A minibinder against a Chloroflexota response regulator

The binder covers a patch of a response regulator transcription factor from a Chloroflexota bacterium, made of one helix, a neighbouring loop and the start of another helix. The surface is largely nonpolar, with charged side chains around its rim. All structures here are computed, and every statement about binding rests on a prediction, not a measurement.

Target sequence: MAPLKALVVDDSAPMREAMKEAMRSIRECLVVGEGGDGLEALELARQLRPDLVIMDINMPRMGGLEATRRLKVELPDTQVVLVSTSLEPEVREEALRCGGAACLEKGPELWQGLQAVVSQLAQLSPAS

Starting binder, 63 residues: MDYKELVDELYRRFEEIKDLDPDMERFVEVLKRVVKKYEDDFDEFPEFRDFVIDWIEDVLKRQ

Modelled complex:
């Protein structure tokens, strides 16, 4: 089975690094790139054509919600998992309206949440 | 609080975590490594700081 190609996008360098290392432990995915804001996310997605983007919501210049909206127009086969430090119902609803496949809270269970979502998306998406 | 003191406190809190399964042990090592890498700039990353604190407290609560 070919792993999902993943981007990790977060404006906090240490948070981004921690998330990348967590993603590297997930058998169903391969981290192929990283970015620090929504504009970088779009540029990298165009270049790398990932299967999956882990996208922080609150980032400077372009946040994750707007980046997701644009990404789903340009690359509809790319799945976006949005992550946020606070996941109020309104934020969760907006993430799904933007076309996000899931929305996770950056909390103590983030690692388990990432594993579960990646495994679910790998089962729904035919790998070549 | 001095951020050096906060980082030293986080290192001590990591030492209190015991009896981890292998996946959790790996994540502890990841967090330790990232905290060490950014220790001189730790006050620039409040989101990561709070994440680490909350994670440690949750793990310790489970023990």
């Amino acid at each position: 089975m070919a792993p999902l190609k993943a981007l990790v996008v977060d404006d906090s360098a240490p948070m981004r690094e921690a998330m990348k290392e967590a993603m590297r432990s997930i058998r169903e995915c391969l981290v192929v790139g990283e970015g620090g804001d929504g504009l970088e996310a779009l540029e990298l997605a165009r270049q790398l054509r990932p299967d999956l983007v882990i996208m922080d919501i609150n980032m400077p210049r372009m946040g994750g919600l707007e980046a997701t909206r644009r990404l789903k127009v340009e690359l509809p086969d790319t799945q976006v998992v949005l992550v946020s430090t606070s996941l109020e119902p309104e934020v969760r609803e907006e993430a799904l309206r933007c076309g996000g496949a899931a929305c996770l809270e950056k909390g103590p269970e983030l690692w388990q949440g990432l594993q579960a979502v990646v495994s679910q998306l790998a089962q729904l998406s035919p790998a070549s | 609080m001095d951020y050096k003191e906060l980082v030293d406190e986080l290192y001590r809190r990591f030492e209190e975590i015991k009896d981890l399964d292998p996946d959790m042990e790996r994540f502890v090592e990841v967090l330790k490594r990232v905290v060490k890498k950014y220790e001189d700039d730790f006050d620039e990353f409040p989101e990561f700081r709070d994440f680490v604190i909350d994670w440690i407290e949750d793990v310790l609560k489970r023990q």

The binder's helix 2 runs along the target's A13 to A22, while its helix 3 covers M15 and the stretch from K106 to W111. Each trial makes its replacements on the best design so far, initially the starting binder.

1. The Y38F and F45L variant is predicted to engage the target far less strongly than the starting binder. Position 38, on helix 2, still lies against the target's A13 and P14, and position 45, in the following loop, still meets P14. The contacts do not explain so large a drop, though the lost hydroxyl or the lost ring could matter. Both replacements are dropped.

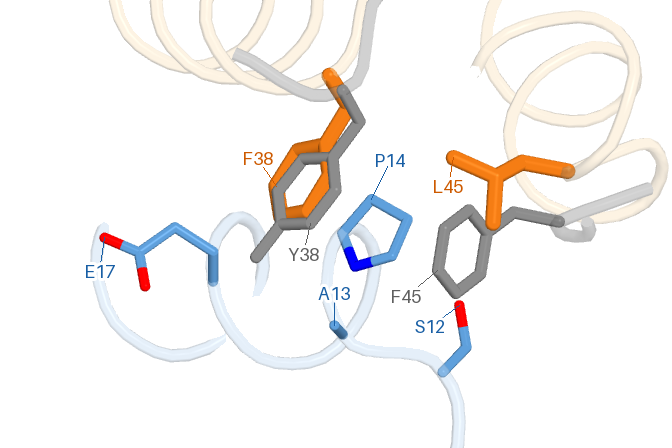
Y38F and F45L near the target's S12, A13, P14 and E17, with old side chains gray, new ones orange and target residues blue. The close-ups each come from a single predicted structure, whose polar contacts are dashed; some don't hold up in repeat predictions, and the text doesn't count them.

2. With F27Y and F51L, predicted binding goes down. Tyrosine at 27, on helix 2, keeps the phenylalanine's contacts with the target's A22 and W111. On helix 3, leucine at 51 still reaches the target's M15 and K106 but gives up G107, L110 and W111. That smaller footprint is the likelier cause, and neither change is kept.

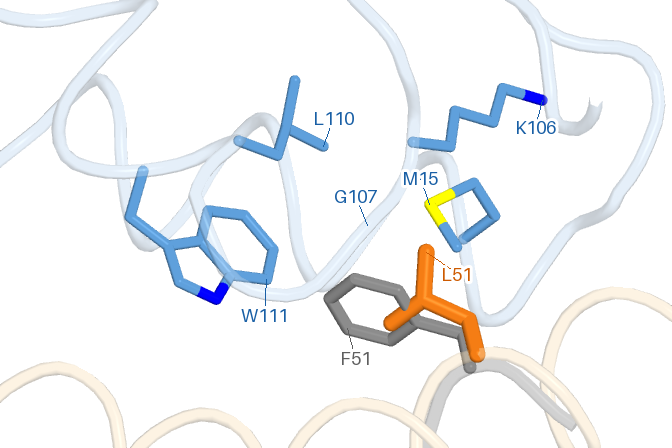
F51L with the target's M15, K106, G107, L110 and W111.

3. Set M24L and Y38V against the best design so far, and the variant binds more weakly in the model. The binder's M24, on helix 2, only grazes the target's Q112, so leucine has little to lose there. Valine at 38 holds the target's P14 but not A13, presumably because it is too short. Both are set aside.

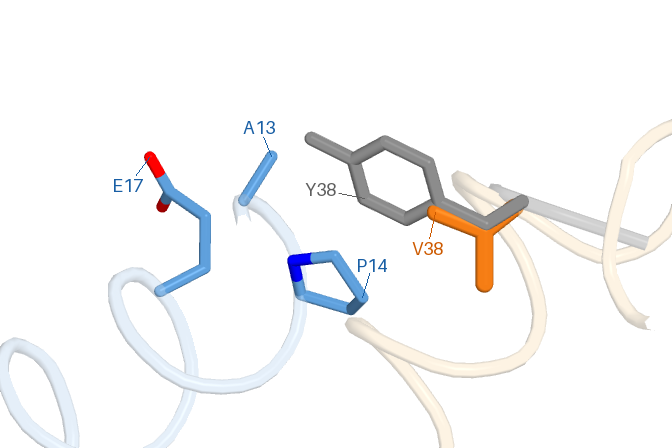
Y38V beside the target's A13, P14 and E17.

4. For F27Y with D58K, the computed verdict is a roughly equivalent binder. Y27 stays on the target's W111 and trades A22 for Q112, while position 58, on helix 3, rests on the target's P108 with either charge. Neither is adopted, but the apparent tolerance of F27Y points further toward F51L as the trouble in trial 2.

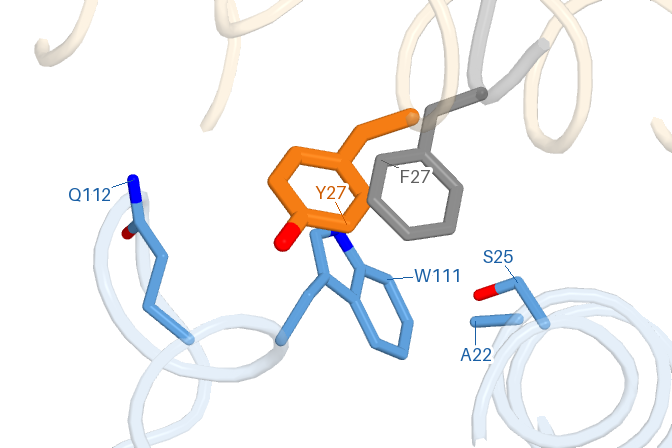
F27Y among the target's A22, S25, W111 and Q112.

5. Compared with the best design so far, the binder carrying R26E and F27M shows a gain in predicted affinity. Position 26, on helix 2, only brushes the target's S25 before and after, and methionine meets A22 and W111 as phenylalanine did. A flexible chain may settle better against the tryptophan, or the charge reversal may help; the contacts cannot decide. Both replacements are carried forward.

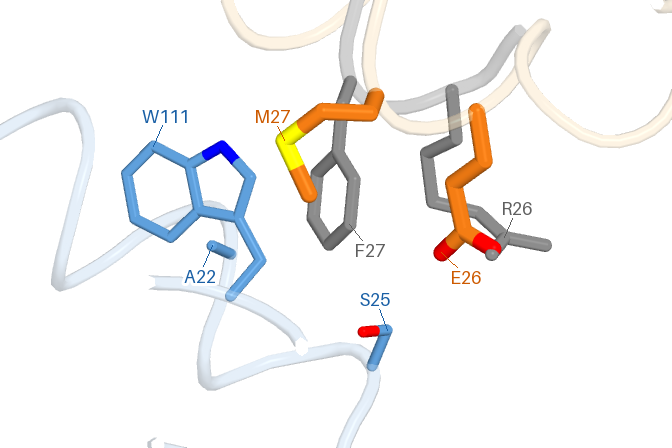
F27M and R26E near the target's A22, S25 and W111.

6. The E47N and D54A variant is modelled to hold the target less strongly than the best design so far. E47, on helix 3, touches the target's T85 and forms a salt bridge with K106, although it also sits near the acidic D10 and D11. Asparagine makes no lasting contact, and position 54 stays at the fringe of the target's P108. Losing the bridge may outweigh any relief from repulsion, and both changes are discarded.

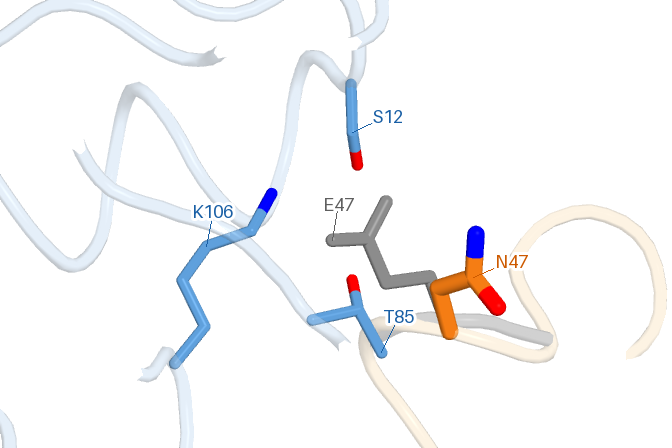
E47N with the target's S12, T85 and K106.

7. With Y3R and V30I, predicted binding goes up. Position 3, on helix 1, has no stable contact with the target in either form. On helix 2, isoleucine at 30 lies against the target's E21 just as valine did. Its extra carbon could fill that space better, but no new contact shows this, and an indirect effect of R3 is possible. Both join the best design so far.

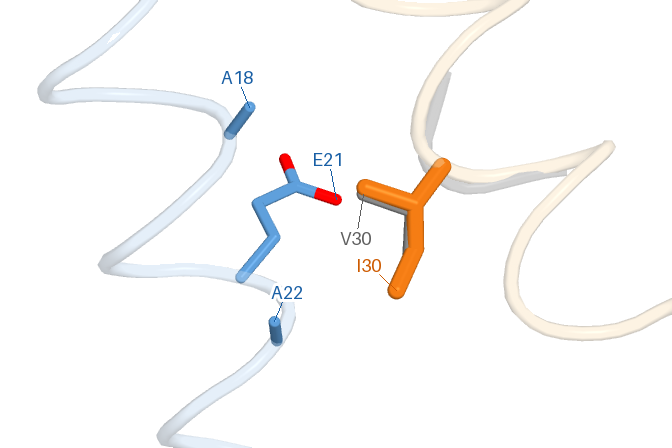
V30I against the target's A18, E21 and A22.

8. Weighed against the best design so far, the R12E and F45Y variant is expected to bind about the same. The binder's position 12, on helix 1, stays clear of the target, and Y45 covers the target's P14 as F45 does. Aromatic faces pack well on proline rings, and the added hydroxyl appears tolerated. Neither change is taken up.

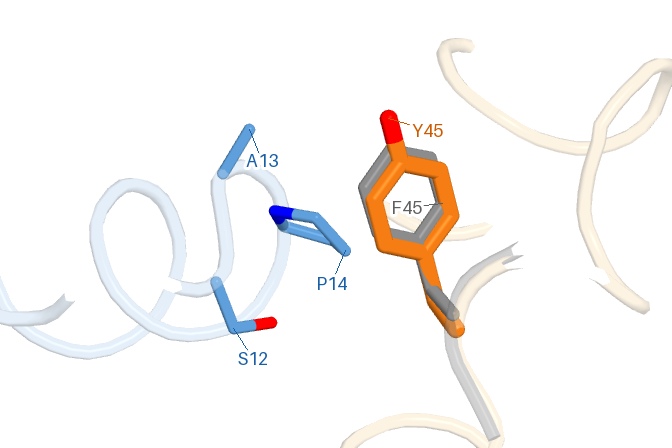
F45Y beside the target's S12, A13 and P14.

9. M27F with Y38M yields a poorer binder by prediction. Phenylalanine at 27 adds the target's A22 to W111, the methionine's only steady partner by now. In the best design so far, Y38 lies on the target's A13 and P14 and hydrogen-bonds to E17, whereas M38 keeps only P14. That loss is a plausible cause, but undoing F27M may also contribute. Both are rejected.

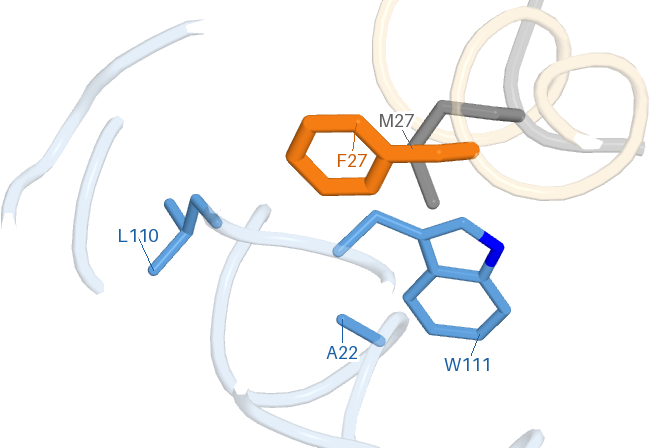
M27F near the target's A22, L110 and W111.

10. The binder carrying L31A and R62K shows a loss of predicted affinity. L31, on helix 2, just skims the target's A18 and W111, and alanine no longer reaches them. R62, late in helix 3, makes a salt bridge with the target's E109 that lysine fails to keep despite its charge, perhaps for want of arginine's reach. Either loss could count, and neither replacement stays.

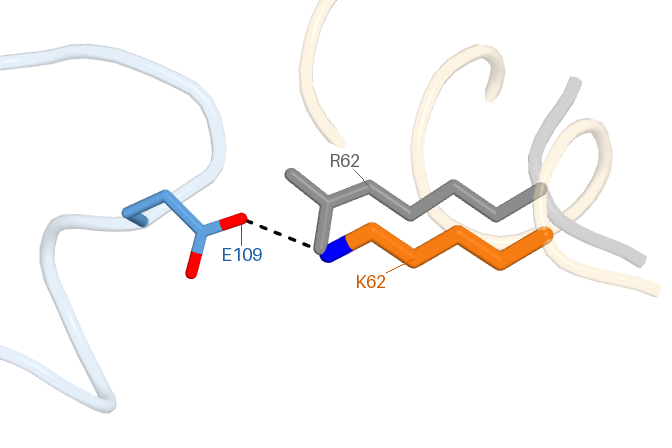
R62K and the target's E109.

11. The L31D and F51N variant is predicted to engage the target far less strongly than the best design so far. No reliable bound arrangement emerges, so the new contacts are unknown. Asparagine removes the ring that spans the target from M15 to W111, and aspartate puts a charge where leucine may be supporting the binder's own fold. Both are abandoned.

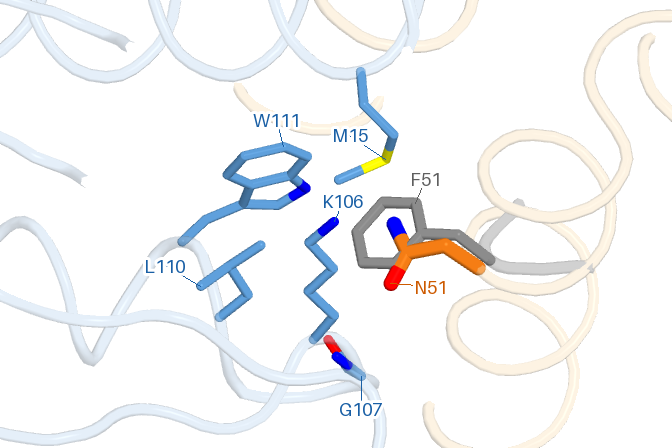
F51N with the target's M15, K106, G107, L110 and W111.

12. With L31R and F45R, predicted binding falls steeply. The model cannot place this variant with confidence either. Arginine replaces both the leucine near the target's A18 and W111 and the ring on P14, and a long charged chain probably suits these nonpolar spots poorly. The two effects cannot be separated, and the best design so far stands.

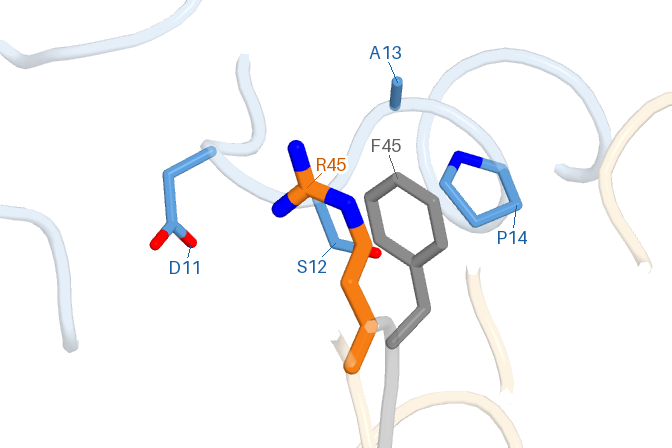
F45R near the target's D11, S12, A13 and P14, with the variant laid onto the earlier design's pose.

13. R33Y with F51W comes out about level with the best design so far in predicted binding. On helix 2, position 33 exchanges a salt bridge to the target's E21 for packing against it. W51 keeps the target's M15 and K106, adds T85 and a hydrogen bond to the K106 backbone, and leaves G107, L110 and W111. Gains and losses may cancel, and the pair is not kept.

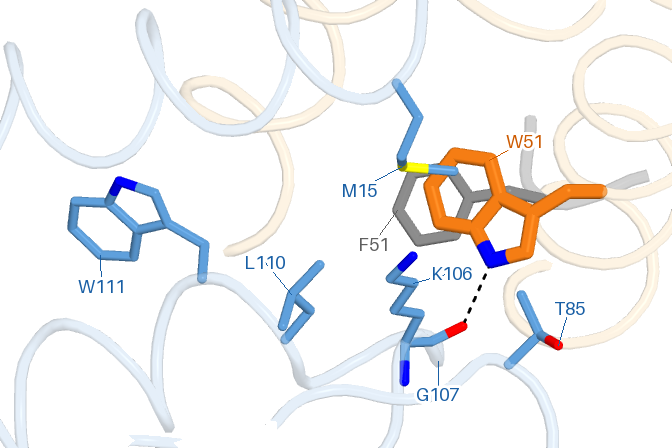
F51W among the target's M15, T85, K106, G107, L110 and W111.

14. For K37N with F48L, the computed verdict is a badly impaired binder. No trustworthy complex is obtained. K37, on helix 2, normally lies along the target's E17 and forms a salt bridge with it, while F48, on helix 3, covers P14 and M15. Removing the charge or shrinking the nonpolar contact could each be costly, and both replacements are dropped.

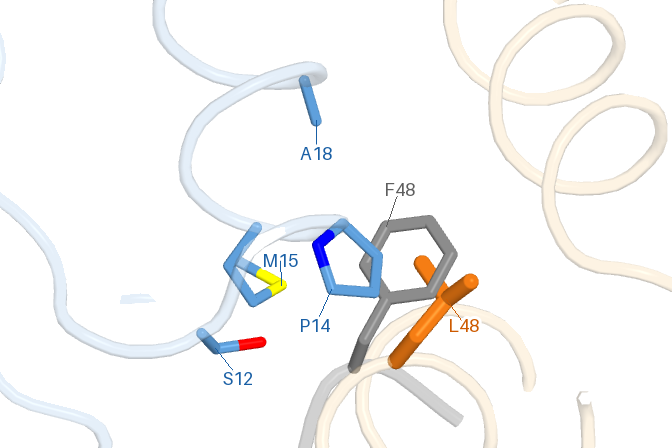
F48L beside the target's S12, P14, M15 and A18.

15. Relative to the best design so far, the binder carrying Y38W and D58E shows essentially no change in predicted affinity. W38 retains the target's A13 and P14 and packs against E17, though both the tyrosine's hydrogen bond and K37's salt bridge to E17 disappear. E58 stays on the target's P108 but approaches the like-charged E109. The larger ring may offset these costs. Neither is adopted.

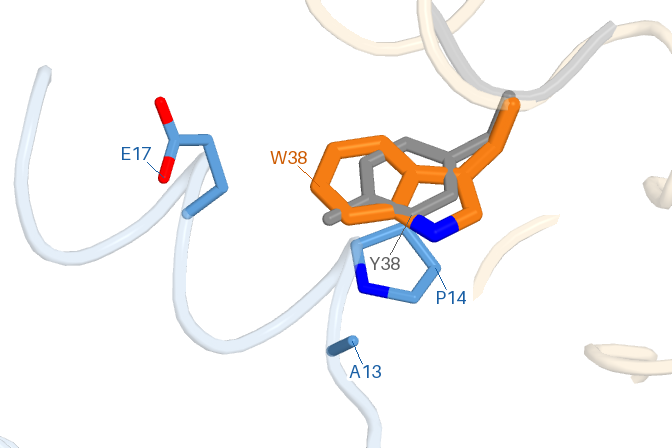
Y38W with the target's A13, P14 and E17.

16. The K37D and F51Q variant is modelled to engage the target much less strongly than the best design so far. Aspartate at 37 loses the target's E17, as one would expect of two acids, and glutamine at 51 retains only M15. Both interface helices give up contacts, which probably explains the size of the drop. Both changes are discarded.

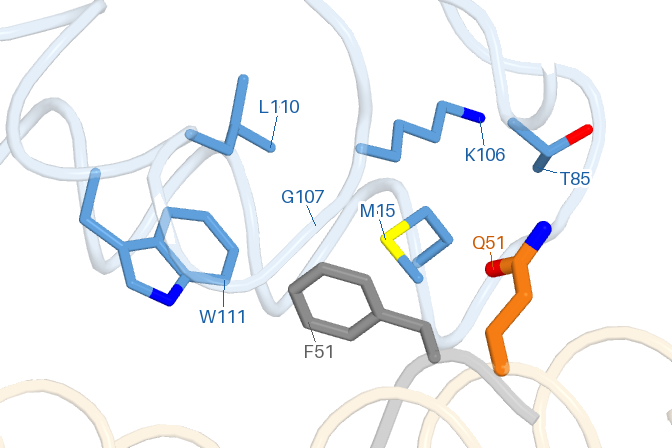
F51Q among the target's M15, T85, K106, G107, L110 and W111.

17. With I30N and K37H, predicted binding drops sharply. Asparagine at 30 still touches the target's E21 but offers less nonpolar surface. Histidine at 37, shorter than lysine and mostly uncharged, loses hold of E17. Since trial 15 tolerates losing that salt bridge, the bridge alone may not account for this result. Neither replacement is retained.

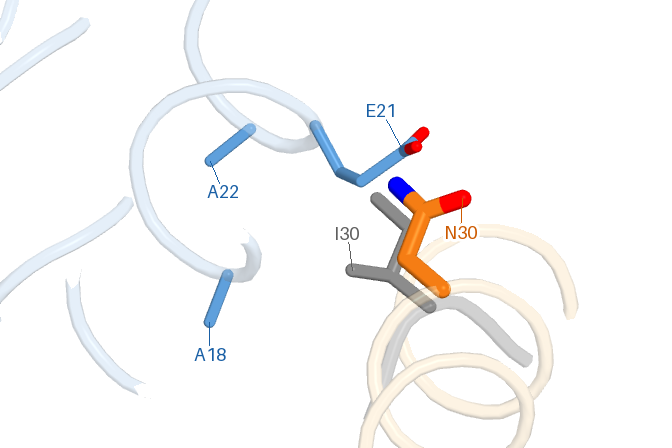
I30N against the target's A18, E21 and A22.

18. Put F45M and F51V beside the best design so far, and the variant is the weaker predicted binder. M45 still meets the target's P14, but V51 reaches only M15 and K106, as leucine did, and the binder's R62 loses its bridge to E109. The binder's L31 and E47 pick up some packing, apparently too little to replace the rings. Both changes are set aside.

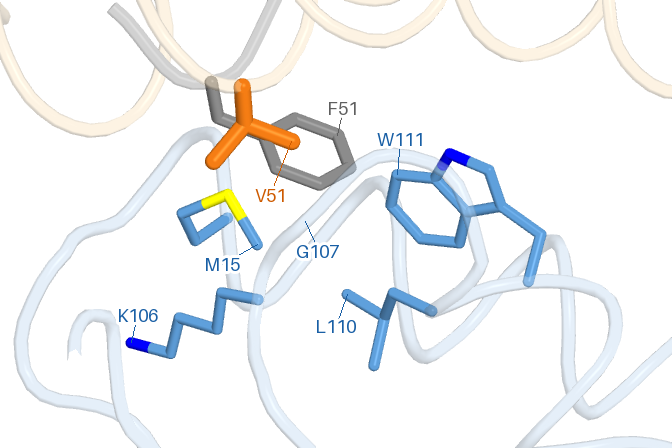
F51V with the target's M15, K106, G107, L110 and W111.

19. E26Y with F45V gives an impaired binder in the prediction. Y26 gains packing on the target's S25 and a hydrogen bond to the E21 backbone. V45 still touches the target's P14, while the binder's F51 slips off L110. The contacts explain this poorly, although the loss of the ring at 45 or the acid at 26 could be responsible. Neither is kept.

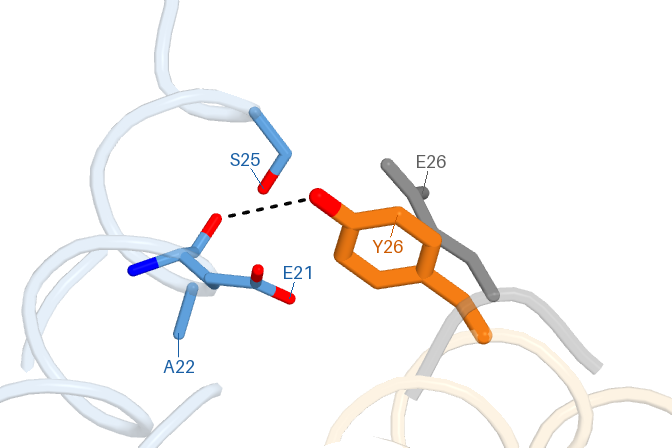
E26Y near the target's E21, A22 and S25.

The best design overall is that of trial 7, carrying Y3R, R26E, F27M and V30I. It is predicted to bind better than the starting binder, with a confidently modelled interface.

Final binder: MDRKELVDELYRRFEEIKDLDPDMEEMVEILKRVVKKYEDDFDEFPEFRDFVIDWIEDVLKRQ

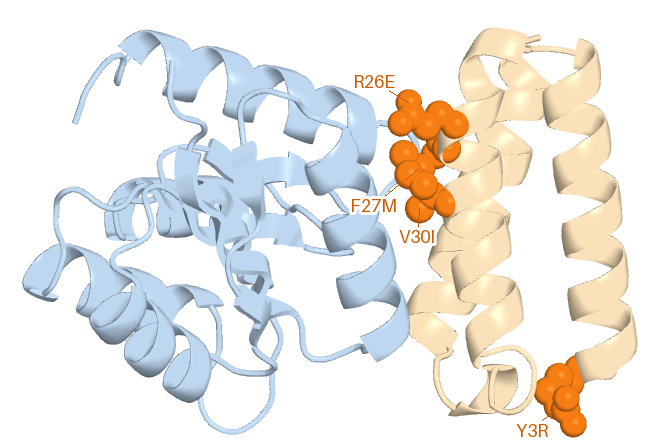
The whole final complex, with the target pale blue, the binder pale orange and side chains that differ from the start as orange spheres.

The predictions favor an aromatic centre, with the caveat that every replacement came paired with another. The binder's position 51 wants a large ring over the target's M15 and K106, with phenylalanine extending to W111 and tryptophan apparently acceptable. Around the target's P14, they favor tyrosine or tryptophan at 38, phenylalanine or tyrosine at 45, and keeping F48. The binder's V34 and W55 also pack against the target, but neither is varied here.

Along helix 2, the preferred combination is glutamate at 26, methionine at 27 against the target's W111, isoleucine at 30 against E21, and leucine at 31. At the rim, the predictions favor basic binder residues facing the target's glutamates: K37 with E17, R62 with E109 and, less strictly, R33 with E21. Keeping E47 also seems prudent, although its bridge to the target's K106 is not a steady feature of the final model. What they argue against is giving up the rings at 38, 45, 48 or 51, putting a charge at 31 or a polar group at 30, and replacing the lysine at 37 with a shorter neutral or acidic side chain.